User: The target is the epsilon subunit from the F1 sector of membrane-bound ATP synthase, from Pseudomonadota: MQPGSVTVLADTAIRGQDLDEARALEAKRKAEEHIKSSHGDVDYAQASAELAKAIAKLRVIELTKKAM

The starting design is a 94-residue minibinder: MSEKEKARKEYKELIEALKNRDYETALKLLKELYEIVLKYAKDEKAKTIFARFYEVMKNLIKILKKNGGNSSKELINAIETLLEALIEILELEQ

The two are predicted to dock like this:
């Protein structure tokens, strides 16, 4: 059984943290695609920084939820 | 001075070193900062995140050193952004 596999939009209140999480997940996905399509050392380094930033935002959100 | 206060000081000094093109000092400060933040890692996930930050920022600084200024503003902004995120995580890690 996969918890959280069902999301009922009407029952889910979108808070600032939930919106931030969705944005961070999308940024992570985009950074992963950017790494795959990167050309040269500078482009790869920038893509890797984008990925690291997205992962950091997800970690901050995780830690903030635990403190609540 | 606490370890977290030292980390905040070294973060600012690292950015100053980058602006002054002192990449040797920047790399030294990055390693010291990494060693500090590792002490606050709660779990293996945190350690993996900190190691990724270190390797990415180290590579960015090496590219800055090699390129002599091309794309420097964008690369420095990337490092600064990552450092801000790293400090934010450190503040939340107990």
């Amino acid at each position: 059984m996969q918890p959280g596999s069902v999301t009922v939009l009407a029952d889910t209140a979108i808070r600032g943290q939930d919106l931030d999480e969705a944005r961070a997940l999308e940024a992570k996905r985009k950074a992963e695609e950017h790494i795959k399509s990167s050309h040269g050392d500078v482009d790869y380094a920038q893509a890797s920084a984008e990925l690291a930033k997205a992962i950091a935002k997800l970690r901050v959100i995780e830690l903030t939820k635990k403190a609540m | 001075m606490s370890e977290k206060e030292k980390a905040r000081k070294e973060y600012k000094e690292l950015i100053e070193a980058l602006k002054n093109r002192d990449y040797e000092t920047a790399l030294k400060l990055l390693k010291e900062l990494y060693e500090i933040v590792l002490k606050y890692a709660k779990d293996e996930k945190a350690k993996t995140i900190f190691a990724r930050f270190y390797e990415v920022m180290k590579n960015l600084i090496k590219i800055l050193k090699k390129n002599g200024g091309n794309s420097s503003k964008e690369l420095i902004n990337a490092i600064e952004t990552l450092l801000e995120a790293l400090i934010e995580i450190l503040e939340l890690e107990q």

How does it sit on the target?

Expert: All structures and binding effects here are predictions, not measurements. The binder lays helices 3 and 4 along an alanine-rich target helix. Binder I49, R52, F53, V56, L82, I89 and L92 cover the stretch from target S48 to L63. Salt bridges flank it: binder K66 pairs with target D41 at one end, while at the other, binder D43 and E93 pair with target R59, and binder K45 with target E62. Each candidate is compared with the reference, the best design so far.

User: Does the binder mutation D43->I give a stronger or weaker predicted binder?

Expert: A far weaker one. The loop aspartate pairs with target R59, whereas isoleucine has no charge to offer. Losing that salt bridge is a likely cause, though the candidate cannot be placed reliably on the target.

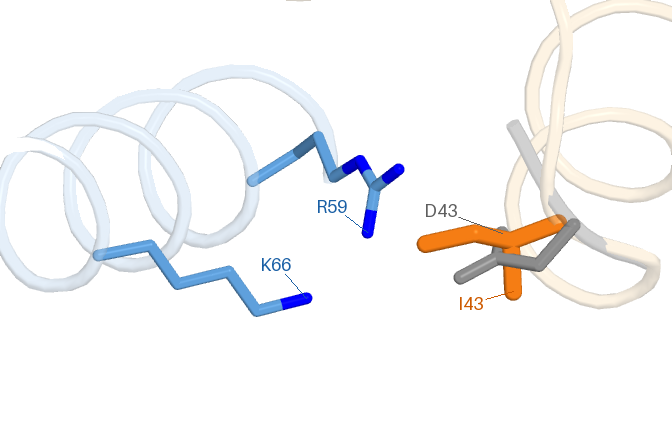
D43->I, overlaid on the reference pose, with the old side chain gray, the new one orange, and target R59 and K66 blue. Only one of the repeated predictions is pictured each time, with dashes for its possible hydrogen bonds; the discussion ignores those that don't recur across predictions.

User: How does predicted affinity change with R52->S?

Expert: It falls. Arginine on helix 3 rests against target A52 and I55, while serine makes no lasting contact. It is probably too short to cover that nonpolar patch.

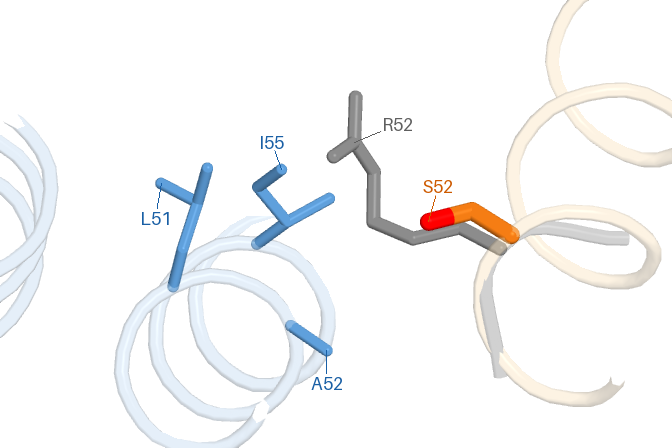
R52->S, shown with target L51, A52 and I55.

User: True or false: R52->Y with L92->I is predicted to bind less tightly than the reference.

Expert: False; predicted binding is roughly equal. Tyrosine keeps target A52 and I55 and adds L51, while isoleucine on helix 4 meets target V60 and L63 as leucine does. Both appear to preserve the packing, but neither is kept.

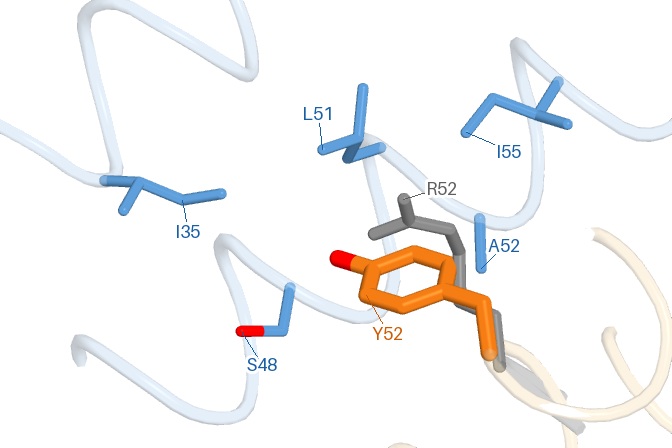
R52->Y, shown with target I35, S48, L51, A52 and I55.

User: Is the I49->V candidate modelled as stronger or weaker?

Expert: Weaker. Isoleucine on helix 3 lies against target I55 and R59; valine, one carbon smaller, only grazes I55. Binder R52 and F53 also lose target A52. New contacts from binder V56 to target A52 and binder I63 to target A45 apparently fail to compensate.

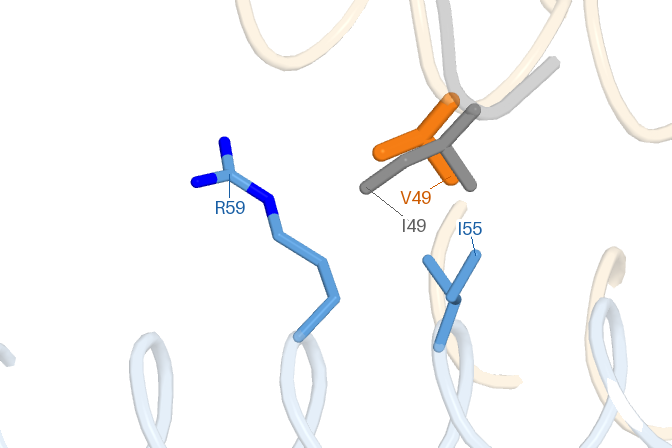
I49->V, shown with target I55 and R59.

User: Describe the change in predicted affinity from D43->Y with L92->M.

Expert: It falls sharply. In the reference, these positions meet target R59 and target V60 and L63, respectively, but the candidate has no dependable binding arrangement. Losing the aspartate is again a plausible cause, although methionine's share cannot be separated.

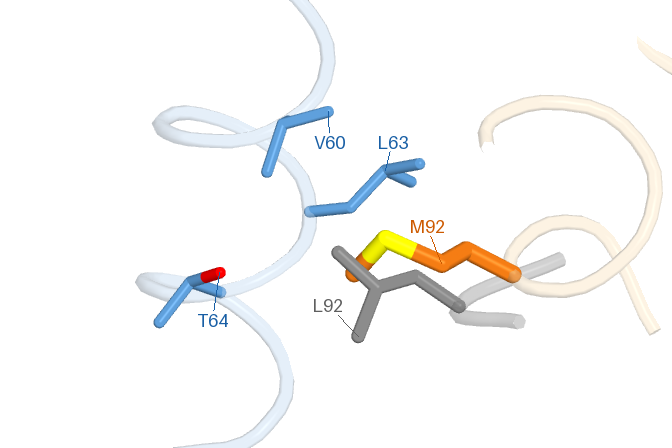
L92->M, shown with target V60, L63 and T64.

User: True or false: E93->D loosens predicted binding.

Expert: True. Glutamate on helix 4 pairs with target R59 and touches target L63. Aspartate keeps the charge on a shorter side chain, so reach may matter, but the candidate's placement is too uncertain to confirm this.

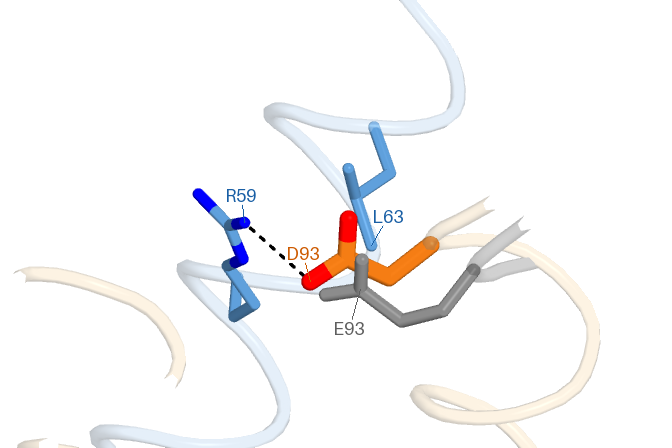
E93->D, shown with target R59 and L63.

User: Is I89->V expected to make a stronger or weaker binder?

Expert: Neither; predicted binding is equivalent, and the reference stays. Both side chains contact target A56 and R59 from helix 4, so isoleucine's extra carbon seems dispensable here.

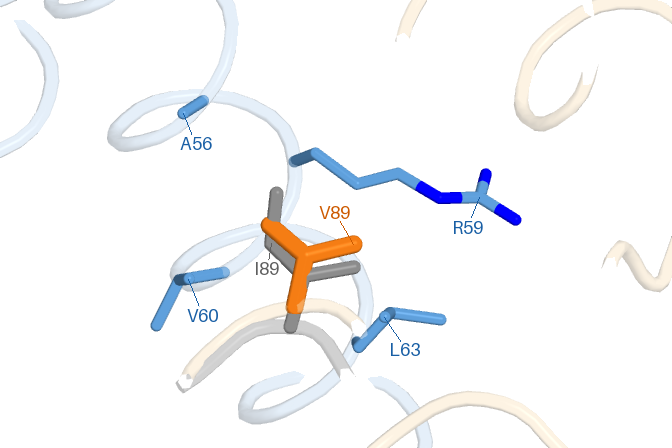
I89->V, shown with target A56, R59, V60 and L63.

User: What happens to predicted affinity with D43->Q and T81->E?

Expert: It falls. The loop's salt bridge to target R59 becomes a hydrogen bond. On helix 4, glutamate turns threonine's packing against target K53 into a salt bridge, and binder I63 gains target A45. The new charge pair may not repay the lost one, though neither mutation is tested alone.

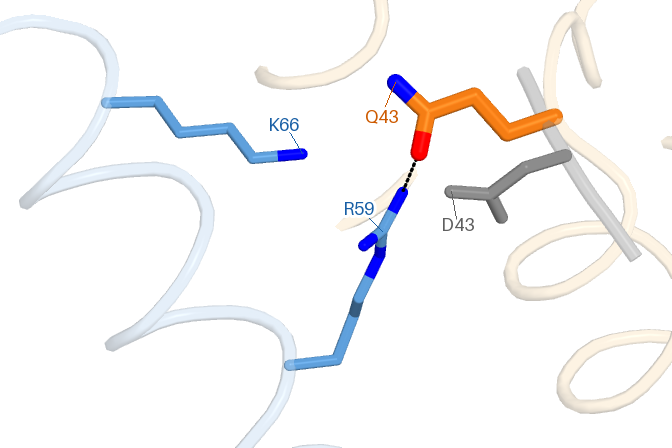
D43->Q, shown with target R59 and K66.

User: True or false: the R52->M candidate is predicted to bind less tightly.

Expert: False; it is modelled as about equal, so arginine stays. Methionine covers the same target A52 and I55. Taken with serine and tyrosine, this suggests that position 52 needs bulk more than charge in this reference.

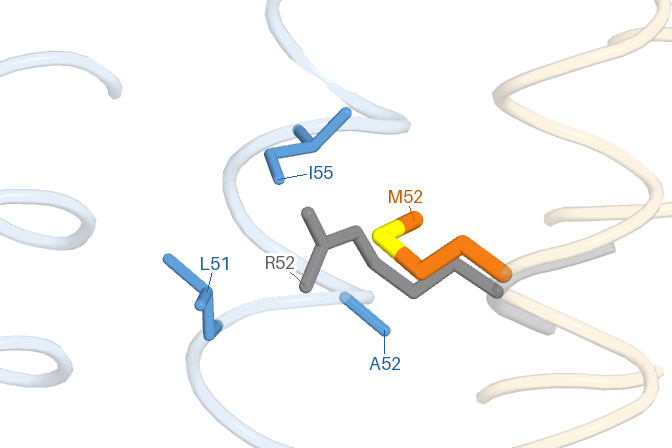
R52->M, shown with target L51, A52 and I55.

User: Which describes L82->I in the predictions, stronger or weaker?

Expert: Far stronger, and it becomes the reference. Leucine on helix 4 touches target A49, A52 and K53; isoleucine touches S48, A49 and A52. Branching nearer the backbone may suit this flat surface of small residues.

The change also spreads. Binder D43 gains a salt bridge to target K66, though it nears the like-charged target E62, and binder K45 settles against that glutamate. Binder R52, F53 and V56 lose target A52, A56 and S48, respectively. The gain may therefore reflect a broader reseating.

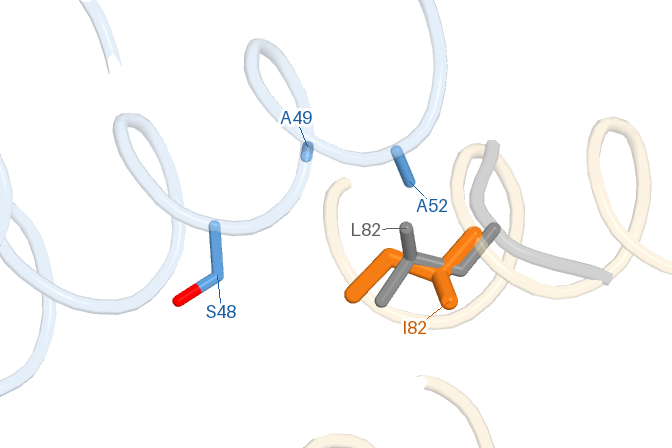
L82->I, with the old binder overlaid on the new pose, beside target S48, A49 and A52.

User: How does predicted affinity respond to I89->V on this reference?

Expert: It holds steady. Valine again retains target A56 and R59, and binder L92 picks up target R59 to no evident benefit. Isoleucine stays.

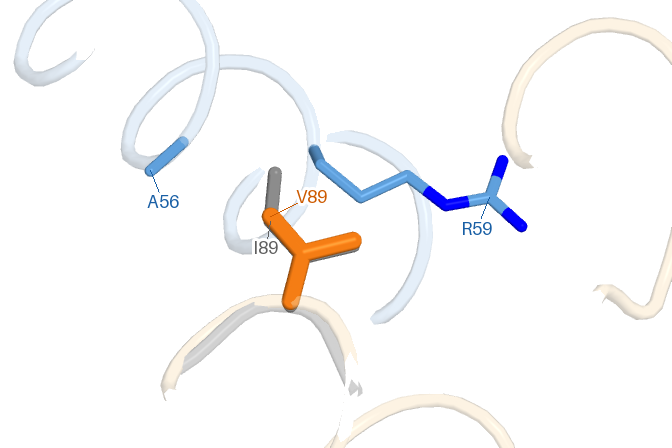
I89->V, shown with target A56 and R59.

User: True or false: I49->W with I82->W weakens predicted binding.

Expert: True. Binder position 49 expands from target I55 to L58 and R59 as well. At binder position 82, tryptophan trades target A49 for L51 and I55 and hydrogen-bonds to the target S48 backbone. Binder R52 and N59 gain target L51 and Y44, respectively, but binder F53 loses target A52 and I55, and binder N67 loses its hydrogen bond to target D41. The large rings may disturb their neighbours' fit, though neither can be singled out.

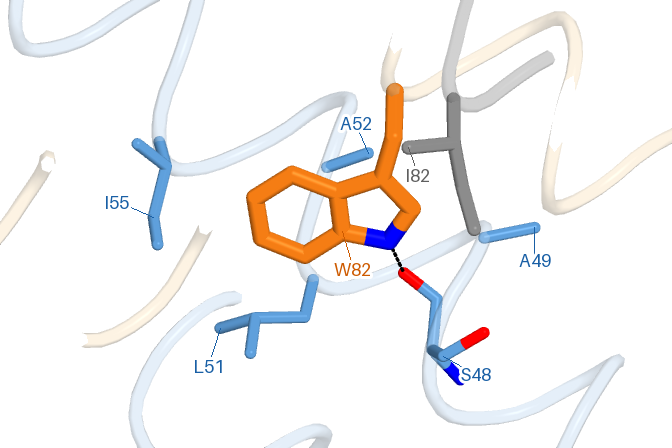
I82->W, shown with target S48, A49, L51, A52 and I55.

User: Do F53->L and I63->R together give a stronger or weaker predicted binder?

Expert: A stronger one, and both helix 3 mutations join the reference. Leucine keeps phenylalanine's contact with target A52 but releases I55. Arginine keeps isoleucine's contact with target D41, adds a salt bridge to it and lies against target Y44. Binder N59 also packs against and hydrogen-bonds to that tyrosine, and binder R52 reaches target L51. Charge pairing and an easier central fit could both contribute.

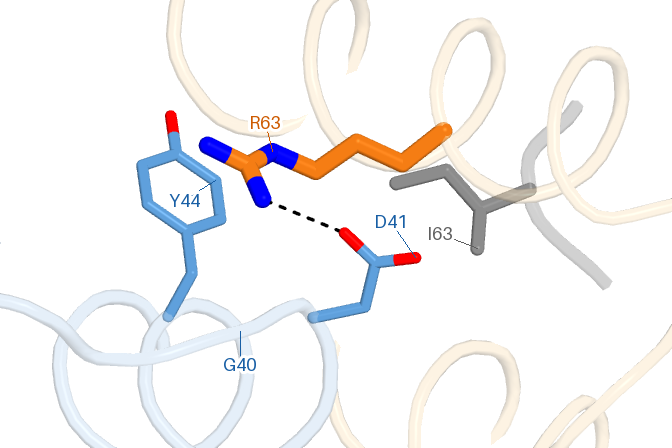
I63->R, shown with target G40, D41 and Y44.

User: Describe the effect of E55->D on predicted affinity.

Expert: It is essentially unchanged, and the mutation is not kept. Neither acid at this helix 3 position consistently touches the target, which probably explains why length matters little.

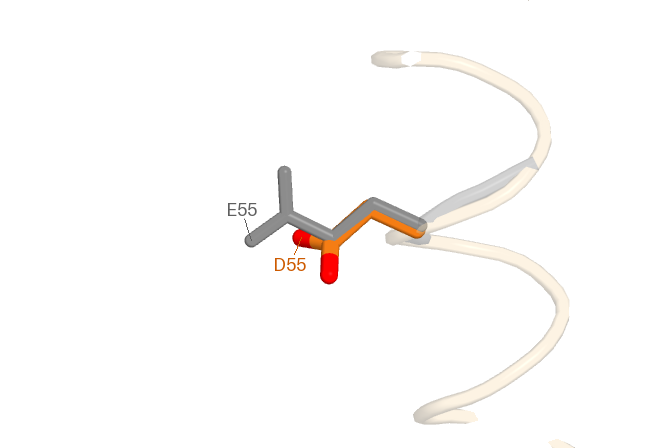
E55->D, with no target residue near enough to draw.

User: True or false: E74->Q is expected to bind less tightly.

Expert: False; predicted binding is similar, so glutamate stays. Either side chain on helix 4 rests against target V42, a contact that needs no charge. Binder L75 also reaches that valine, with no apparent advantage.

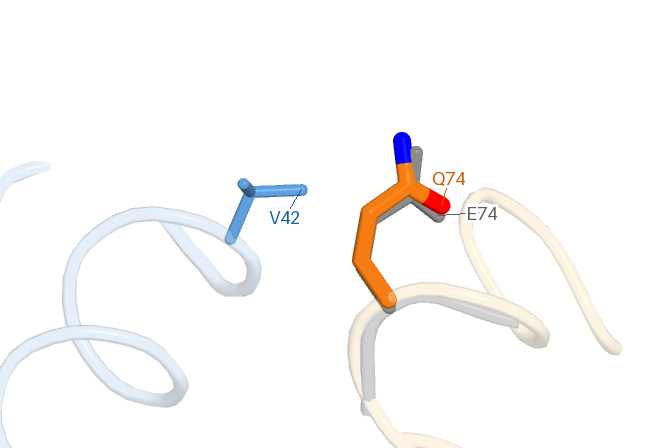
E74->Q, shown with target V42.

User: Is R52->Q with L53->F modelled as stronger or weaker?

Expert: Weaker. In this reference, binder R52 forms a salt bridge with target E32 and lies against target L51; glutamine only brushes L51 and I55. Phenylalanine keeps target A52 and regains I55. The lost arginine contacts, the restored ring or both could be responsible.

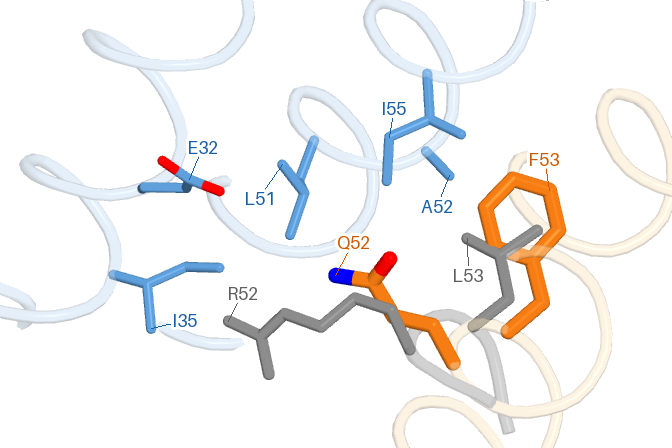
R52->Q and L53->F, shown with target E32, I35, L51, A52 and I55.

User: What does K45->R do to predicted affinity?

Expert: It stays level, and lysine remains. Both residues pack against target E62 from helix 3 and form a salt bridge with it. Arginine also approaches the positive target R59, which may offset any benefit.

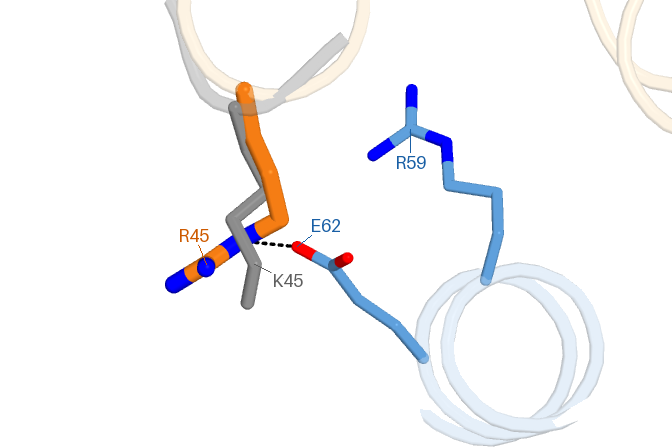
K45->R, shown with target R59 and E62.

User: Which design comes out best overall?

Expert: The one carrying F53->L, I63->R and L82->I, predicted to bind far better than the start: MSEKEKARKEYKELIEALKNRDYETALKLLKELYEIVLKYAKDEKAKTIFARLYEVMKNLIKRLKKNGGNSSKELINAIETILEALIEILELEQ

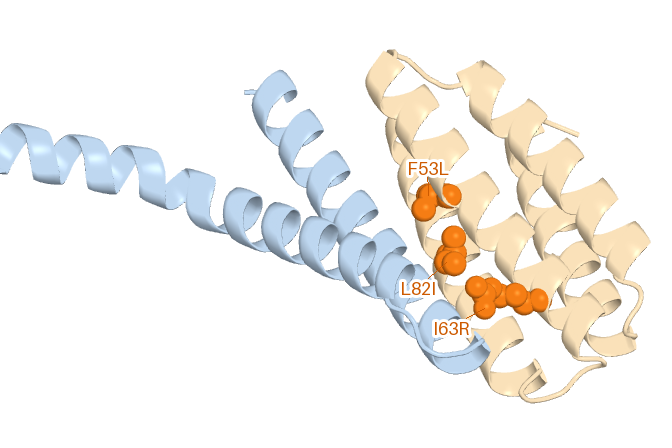
The whole final complex, with the target pale blue, the binder pale orange and the side chains that differ from the start as orange spheres.

User: What does this target want from a binder?

Expert: The predictions favor medium-sized nonpolar side chains along the target's alanine-rich face. The clearest case is binder I82, over target S48 and A52. Binder position 49 prefers isoleucine to valine against target I55 and R59, whereas position 89 accepts either. Binder L92 covers target V60 and L63, and binder position 52 favors a substantial side chain, with arginine also able to reach target E32.

They also favor complementary charges at both ends: binder D43 and E93 around target R59, a positive residue at binder position 45 for target E62, and binder R63 by target D41 and Y44, a choice supported only together with binder L53.

The predictions argue against removing the charge at binder position 43, shortening positions 49 or 93, putting serine at 52, or placing tryptophans at both 49 and 82.